# Side-chain swaps in a nanobody against an L1 element protein

A helical methionine, with its long and oily side chain, lay at the centre of the site in this study. The target was an L1 transposable element RRM domain-containing protein from Clupeocephala, possibly just one domain of it, and the binder was a 113-residue nanobody. Every binding outcome here was computed from predicted structures, and nothing was measured.

Target sequence: MTDHDYNLKVLREACDDSDIEDMEADNSKGHNINWDHTPTKGPNPKKSKVHGETQMAEDSSSTILQAIQVLSGKMDEQTELLKKFEKRIEANTEGAKENKKDISALQKKFDDLLKDNTLLRKSGEEQARYKRRWNLRMNGLPEKEGENTREVVIGILTRVVPLSVEKLRDSVDTVHRLGMKGNAATSNNTPRSIIIQFGMRTVRDEIWKKSKDARVCIEMHIRFKEDFSKEDREARSKLWPLVQEARRKGKRAFLKEGFALIDNKRVDPE

Starting nanobody: EVQLVESGGGVVQPGGSLRLSCVASRITFNFYFMAWYRQTPGNQRDWLATIPSDGNFFYADSVKGRFTVSRDNAKNTVYLQMNSLRPEDTALYYCRDLIFDYWGQGTLVTVSS

Here is the predicted structure of the unmutated complex.
């Protein structure tokens, strides 16, 4: 049994007990009210000469009149109870109308928050993509305890592009290994990737283009890759077959971070 | 300043073996990625093997199975063991620091009948 089920029981009990208690109080009061105010008069129905029959008939009439008076009193009690029920129903109806109004207002606020949340998520994703465009990943560089990763990477970069060490130092912002250090010191473990953040996009783009043919990459068994988020890598994997098919059909097709362009039309994953 | 000194070159008969050494001295670098190259007259230097500090050595296809490399980090030395030598292996052999692009002076290996 869940916490929600328990809460429903508690709420139902509080409402029902209150309603029942009000009805019982009204009944108690009605039992003591005298029906004597109700006229019992009508034409005397009997002028019988038989004295005994007349007395028996009057005694029976008196008993019936008492019964009618008691019934009339009980009818008045029921009428008062019905008036109380009517009043309580009207109050509940007004409460339900207010609740409906409040629910509608909350639904509108919820829809507005969902819209804002969606816009903020999209903006954050695009800012992250923009920031990653200044990055490259470098795979395959063995890890060494106490390494100066930044200086090693800059040294490698001077062999990829014909830029001075000074220019590259100014163009490379930060360099770091991805993920947590592990027991990756064995010869069979894959080294952690290195993220290179550039301050100059033109330098990043030149390195990306020239790294594919650079002899240093062959000699050191290293590779440069673009830096994509996990979500964008998944999207690119789904979209790549579509881009390939479009290219086979002679269309202009390009794969972007999280979408494709086929004949200048945006294609999103599923 | 870093100085790389190759040694062990000489004249050897075809089918013979030779072991080259490269000692790094006056080191401010970390002896991280070392490599062996060779150069024949009139040609560019050819990459032979790479000796990373983690022990996962790489070889050019032209020398796989005949040449092996090793390193001794305590001595800042890398070695090139050349077996089954052929006349076309005659060259000037260089060691190189791949990270900071320092070269040794070279040691001559001549394979002649």

Numbering runs sequentially along each chain and follows no antibody scheme. All swaps were in the binder, and all residues numbered above 113 belong to the target.

In the starting model, that methionine, Met220, touched all three of the binder's recognition loops: Phe33 in CDR1, Phe58 in CDR2, and Leu98 and Ile99 in CDR3. Each step was compared with the current lead, the best design up to that point, beginning with this nanobody.

## 1. Tyr32Phe and Phe58Ser

The binder's Tyr32 rested against target Lys144 and Val152 and hydrogen-bonded to Glu147, while Phe58 lay against Met220 and His221. Predicted engagement of the target by the Tyr32Phe/Phe58Ser variant waned sharply. No reliable binding pose emerged. Losing a hydroxyl at one position or a ring at the other could have been responsible.

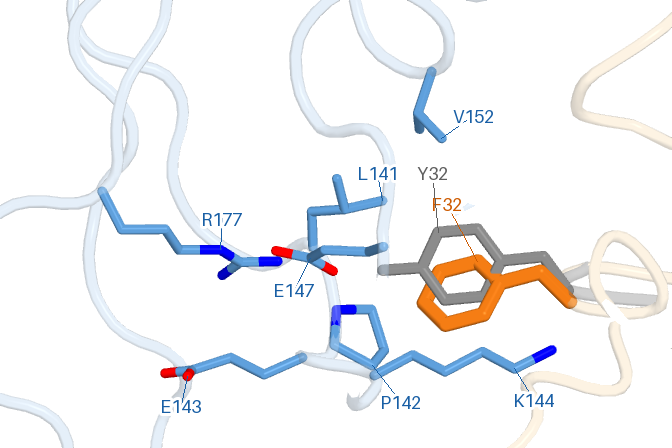
Tyr32Phe is overlaid on the earlier pose near Lys144, Glu147 and Val152, with the old side chain gray, the new one orange and target residues blue. Here and below, any dashes link polar atoms that lie close in one sampled model; the text counts only contacts that most of the models share.

## 2. Phe58Leu and Ile99Ala

Phe58 touched target Met220 and His221, and Ile99 sat against a hydrophobic patch of Val152, Ile156 and Met220. On evaluation, this binder was predicted to bind far more weakly than the current lead. It could not be placed with confidence. Both swaps removed nonpolar surface, which may have left too little to cover the methionine.

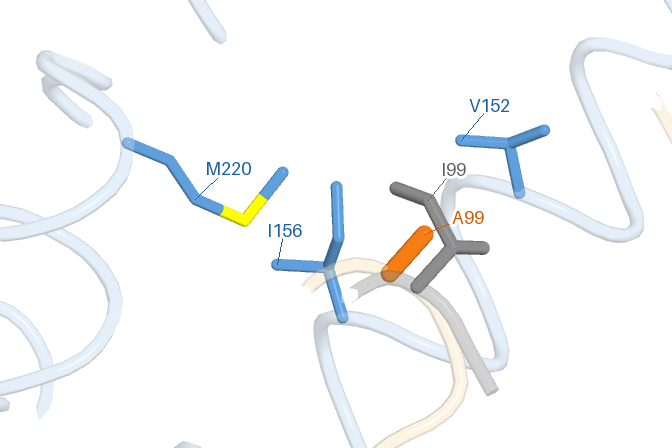
Ile99Ala is shown with target Val152, Ile156 and Met220.

## 3. Tyr32Arg and Ile99Val

Both original residues touched target Val152, with Tyr32 also bonding to Glu147 and Ile99 reaching Ile156 and Met220. The computed verdict on the pair was greatly reduced binding. The model offered no trustworthy contacts. Trading a ring for a flexible, charged chain was chemically more drastic than trimming one carbon, but this step could not separate the two.

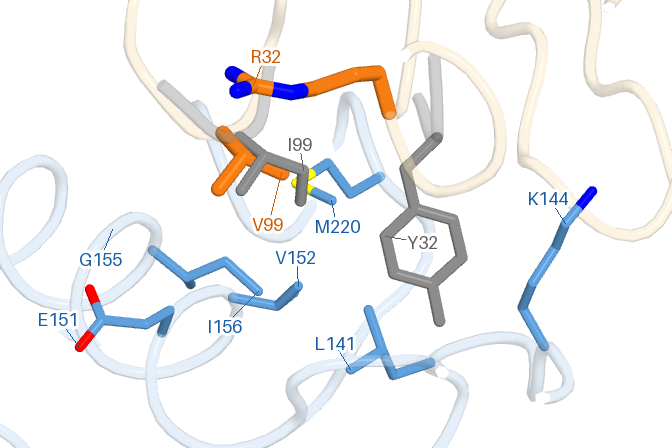
Ile99Val and Tyr32Arg appear among target Lys144, Val152, Ile156 and Met220.

## 4. Thr50Asn and Ile99Ser

Thr50, in CDR2, hydrogen-bonded to the backbone of target Glu219, while Ile99 occupied the hydrophobic patch. Applied to this binder, the swaps were predicted to be highly detrimental to binding. The pose became uncertain. A small, polar serine probably suited the patch poorly, and asparagine may have disturbed the backbone bond.

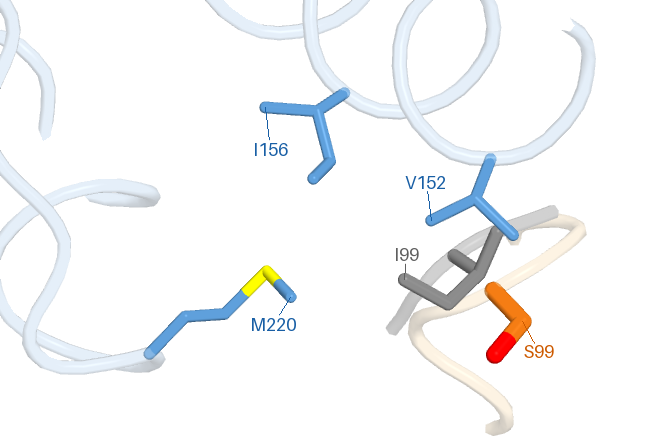
Ile99Ser is superimposed on the earlier pose beside target Val152, Ile156 and Met220.

## 5. Leu98Arg

Leu98 leaned on target Met220, and its backbone hydrogen-bonded to Arg159. Here was the deal with Leu98Arg: it was expected to bind much worse. No convincing complex formed in the model. Arginine plausibly spoiled a nonpolar contact and added positive charge where the binder's Arg96 and the target's Arg159 already stood close together.

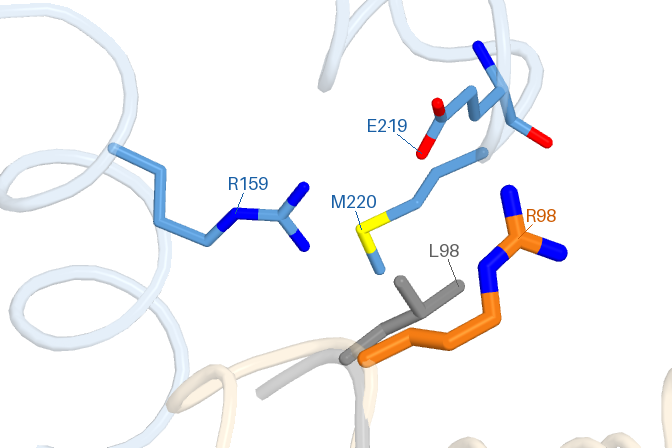
Leu98Arg is drawn with target Arg159, Glu219 and Met220.

## 6. Phe58Leu and Leu98Phe

This step exchanged the side chains of two binder residues that both touched target Met220. Modelled engagement of the target fell steeply, leaving no dependable pose. Because the overall composition was unchanged, the result suggested that the placement of each shape mattered, beyond hydrophobicity alone.

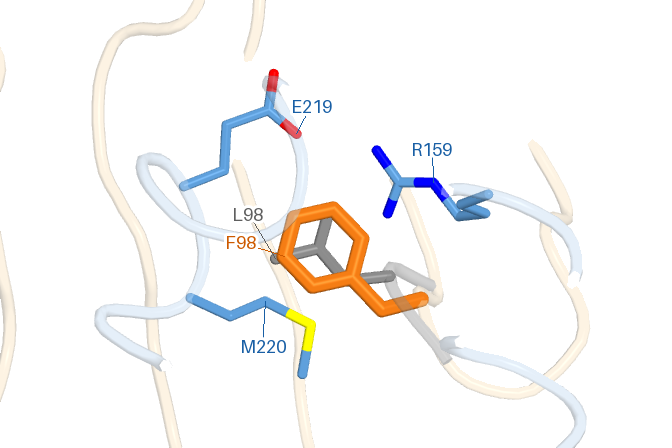
Leu98Phe is laid over the earlier pose near target Arg159, Glu219 and Met220.

## 7. Phe33Ile and Phe58Lys

Phe33 bridged target Leu141, Pro142 and Met220, and Phe58 covered Met220 and His221. Once evaluated, the variant was expected to bind far more weakly than the current lead. Its position on the target was unresolved. Removing both rings may have stripped packing from Met220, with lysine's charge a possible further cost.

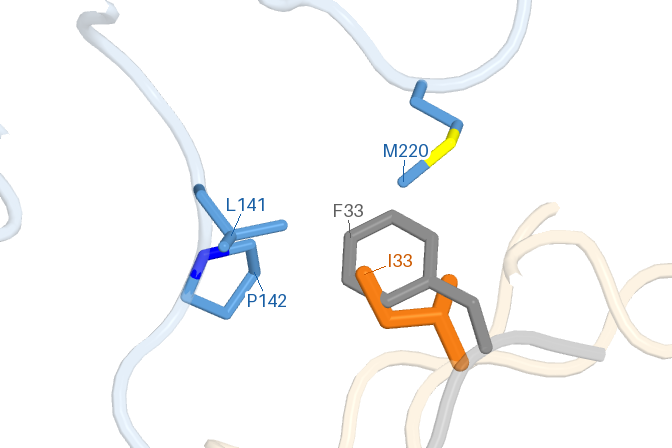
Phe33Ile appears beside target Leu141, Pro142 and Met220.

## 8. Phe58Tyr and Leu98Ile

Phe58 contacted target Met220 and His221, while Leu98 touched Met220 and bonded through its backbone to Arg159. The predicted verdict was improved binding, and this variant became the current lead.

Tyr58 kept only the His221 contact, and Ile98 only the Met220 contact. Elsewhere, Ile99 reached target Gly155, and the binder's Asp101 formed a salt bridge with Arg159. CDR3 may have settled more favorably, though neither swap could be credited alone.

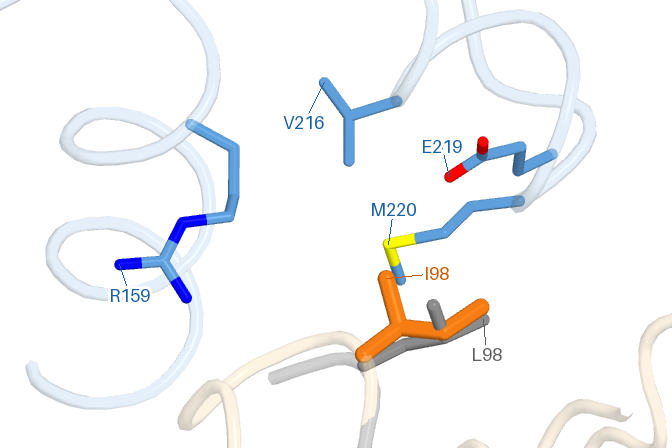
Leu98Ile is shown among target Arg159, Val216, Glu219 and Met220.

## 9. Thr50His and Ile99Tyr

Thr50 now both touched target Glu219 and bonded to its backbone, and Ile99 contacted Val152, Gly155, Ile156 and Met220. Applied to the current lead, these swaps were predicted to harm binding severely. No credible pose remained. Each put a ring in place of a compact, branched side chain, so crowding was a plausible cause.

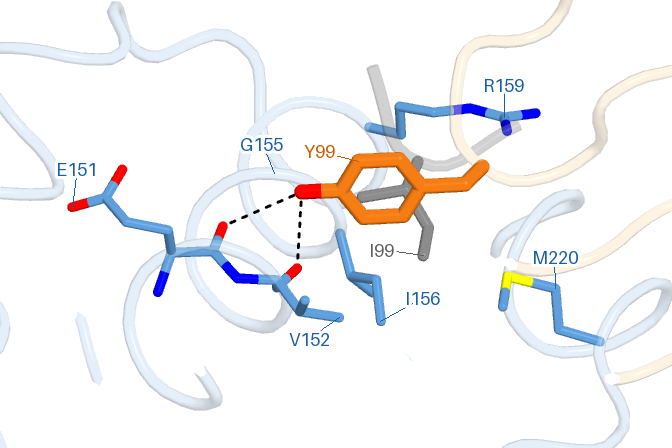
Ile99Tyr is drawn with target Val152, Gly155, Ile156 and Met220.

## 10. Tyr32Arg

Tyr32 lay against target Pro142, Lys144 and Val152, hydrogen-bonding to Glu147 and the Pro142 backbone. The story with Tyr32Arg was much worse predicted binding. The model found no clear arrangement, and this time the swap stood alone. Although arginine could in principle pair with Glu147, it apparently could not replace the ring and its hydroxyl.

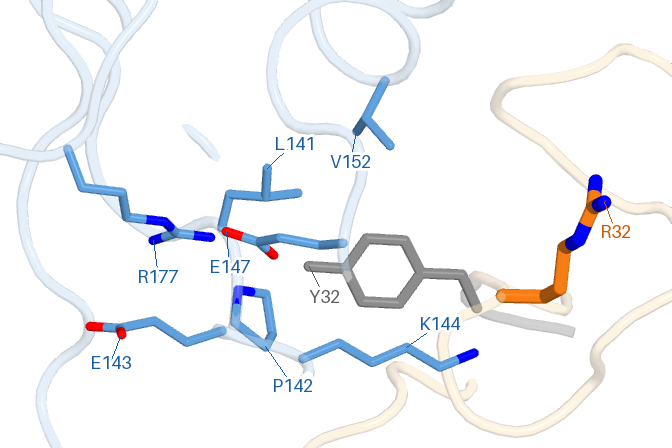
Tyr32Arg is overlaid on the earlier pose near target Pro142, Lys144, Glu147 and Val152.

## 11. Ile98Phe

The binder's Ile98 rested on target Met220. Predicted engagement by the Ile98Phe variant dropped sharply, and its contacts could not be read reliably. Echoing step 6, this suggested that the position accommodated a branched aliphatic chain more readily than a broad, rigid ring.

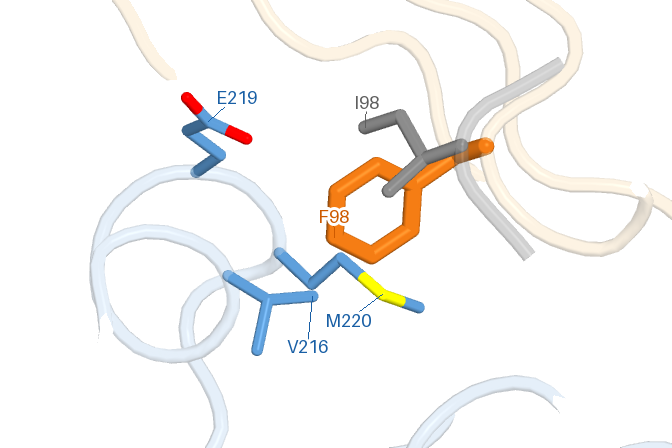
Ile98Phe is superimposed on the earlier pose beside target Val216, Glu219 and Met220.

## 12. Tyr58Glu and Arg96His

Tyr58 touched target His221, while Arg96, in CDR3, formed a salt bridge with Glu219 despite lying near the like-charged Arg159. On evaluation, computed binding was far weaker than that of the current lead. No pose was well supported. Histidine, shorter and mostly neutral, probably gave up the salt bridge, and the new glutamate may have repelled Glu219.

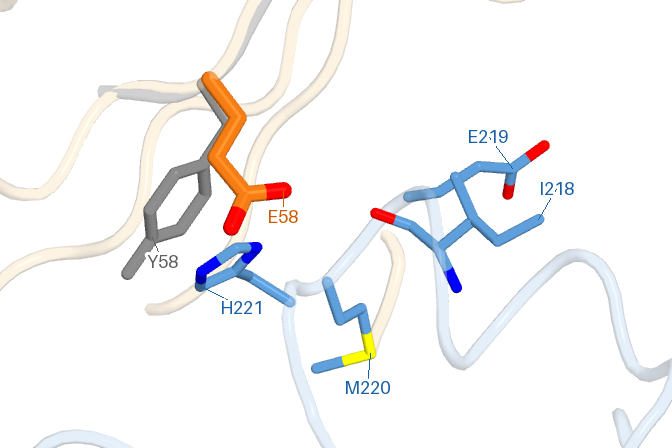
Tyr58Glu is laid over the earlier pose near target Glu219, Met220 and His221.

## 13. Pro52Asn

Pro52, in CDR2, only grazed target Pro142. The modelled verdict on Pro52Asn was improved binding, and the swap joined the current lead.

Asn52 made fuller contact with Pro142. The backbone of the binder's Phe31 gained a hydrogen bond to Lys144, while Tyr32 lost its bond to the Pro142 backbone. Releasing proline's constraint may have let CDR2 and neighboring CDR1 fit this target loop better.

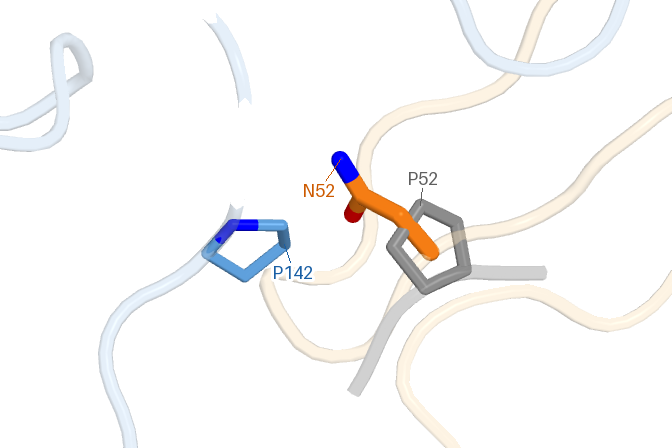
Pro52Asn appears next to target Pro142.

## 14. Phe100Asp and Asp101Tyr

In CDR3, Phe100 brushed target Arg159, and Asp101 lay against it. Applied together, the swaps were predicted to be strongly detrimental to binding.

Asp100 had no stable partner, and Tyr101 only skimmed target Thr158. Phe31 lost its bond to Lys144, and Tyr32 lost contact with Leu141 and Pro142. Moving the acid may have loosened the hold on Arg159 and shifted the whole binder.

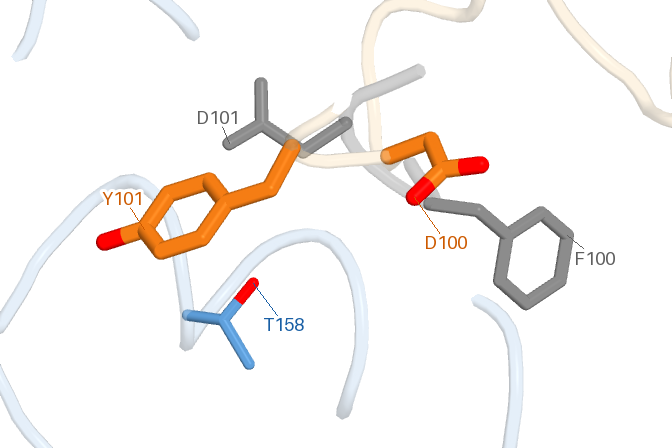
Asp101Tyr and Phe100Asp are shown with target Thr158, with the old binder laid onto the new pose.

## 15. Tyr32His and Asn56Asp

Tyr32 contacted target Leu141, Pro142, Lys144 and Val152 and bonded to Glu147, whereas Asn56, in CDR2, had no consistent partner. The upshot for this variant was much poorer predicted binding. Its placement was unreliable. Histidine may have been too short to reach Glu147, although the added negative charge could also have contributed.

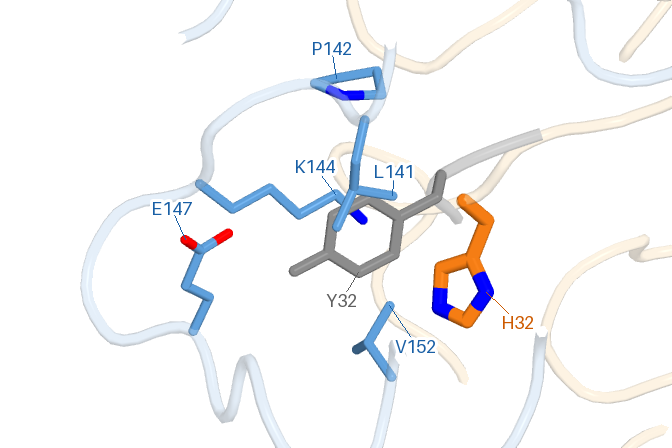
Tyr32His is overlaid on the earlier pose among target Leu141, Pro142, Lys144, Glu147 and Val152.

## 16. Ile99Val and Phe100Gly

Ile99 touched target Val152, Gly155, Ile156 and Met220, and its backbone bonded to Arg159, which Phe100 scarcely reached. Predicted engagement by the Ile99Val/Phe100Gly variant intensified, making it the current lead.

Val99 kept Gly155, Ile156 and the backbone bond, while Gly100 made no lasting contact. The binder's Phe33 gained contact with Ile222, and its framework Gln44 hydrogen-bonded to Arg215. A slimmer, more flexible CDR3 may have allowed closer seating, but neither swap was tested alone. With step 10, this pointed to Tyr32Arg as the likelier problem in step 3.

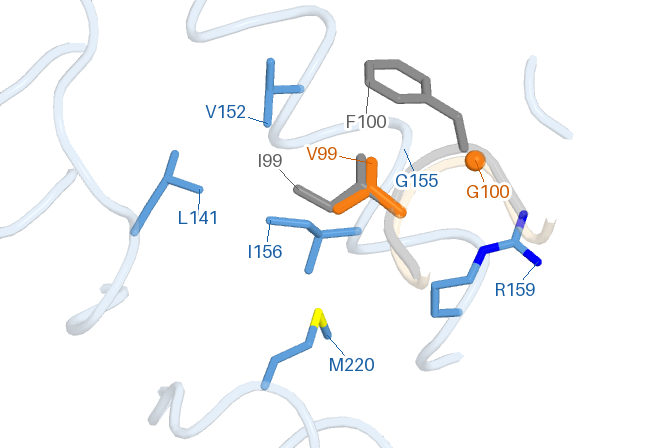
Ile99Val and Phe100Gly are drawn with target Val152, Gly155, Ile156, Arg159 and Met220.

## The final design and what the target favored

The best design came from step 16 and carried Pro52Asn, Phe58Tyr, Leu98Ile, Ile99Val and Phe100Gly. It was predicted to bind far better than the start, with moderate confidence in its modelled interface.

Final nanobody: EVQLVESGGGVVQPGGSLRLSCVASRITFNFYFMAWYRQTPGNQRDWLATINSDGNFYYADSVKGRFTVSRDNAKNTVYLQMNSLRPEDTALYYCRDIVGDYWGQGTLVTVSS

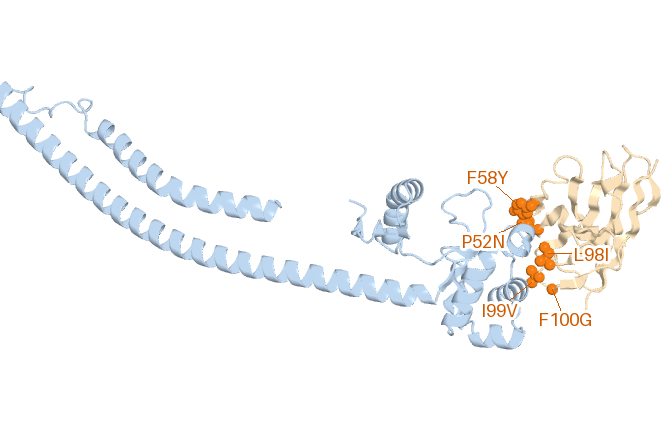
The whole final complex shows the target in pale blue, the binder in pale orange and the side chains changed from the start as orange spheres.

The predictions favored a closely fitted nonpolar centre. On the binder, this meant Phe33 against target Met220, an aromatic ring at 58 beside His221, and compact, branched side chains at 98 and 99. They also favored tyrosine at 32, combining packing with a bond to Glu147, asparagine over proline at 52, and glycine at 100 when paired with Val99.

Around that centre, the favored design met target Glu219 with Tyr37, Trp47, Thr50 and Arg96, paired Arg159 with Asp101, and bonded to Arg215 through Gln44 and the Arg45 backbone. The framework contacts were never varied, and many other positions changed only in pairs, so their individual importance remained uncertain.

The predictions argued most clearly against arginine at binder position 32 and against arginine or phenylalanine at 98. Paired swaps also cautioned against losing the rings at 33 and 58, placing tiny, polar or aromatic residues at 99, enlarging Thr50, and removing the charges at 96 and 101.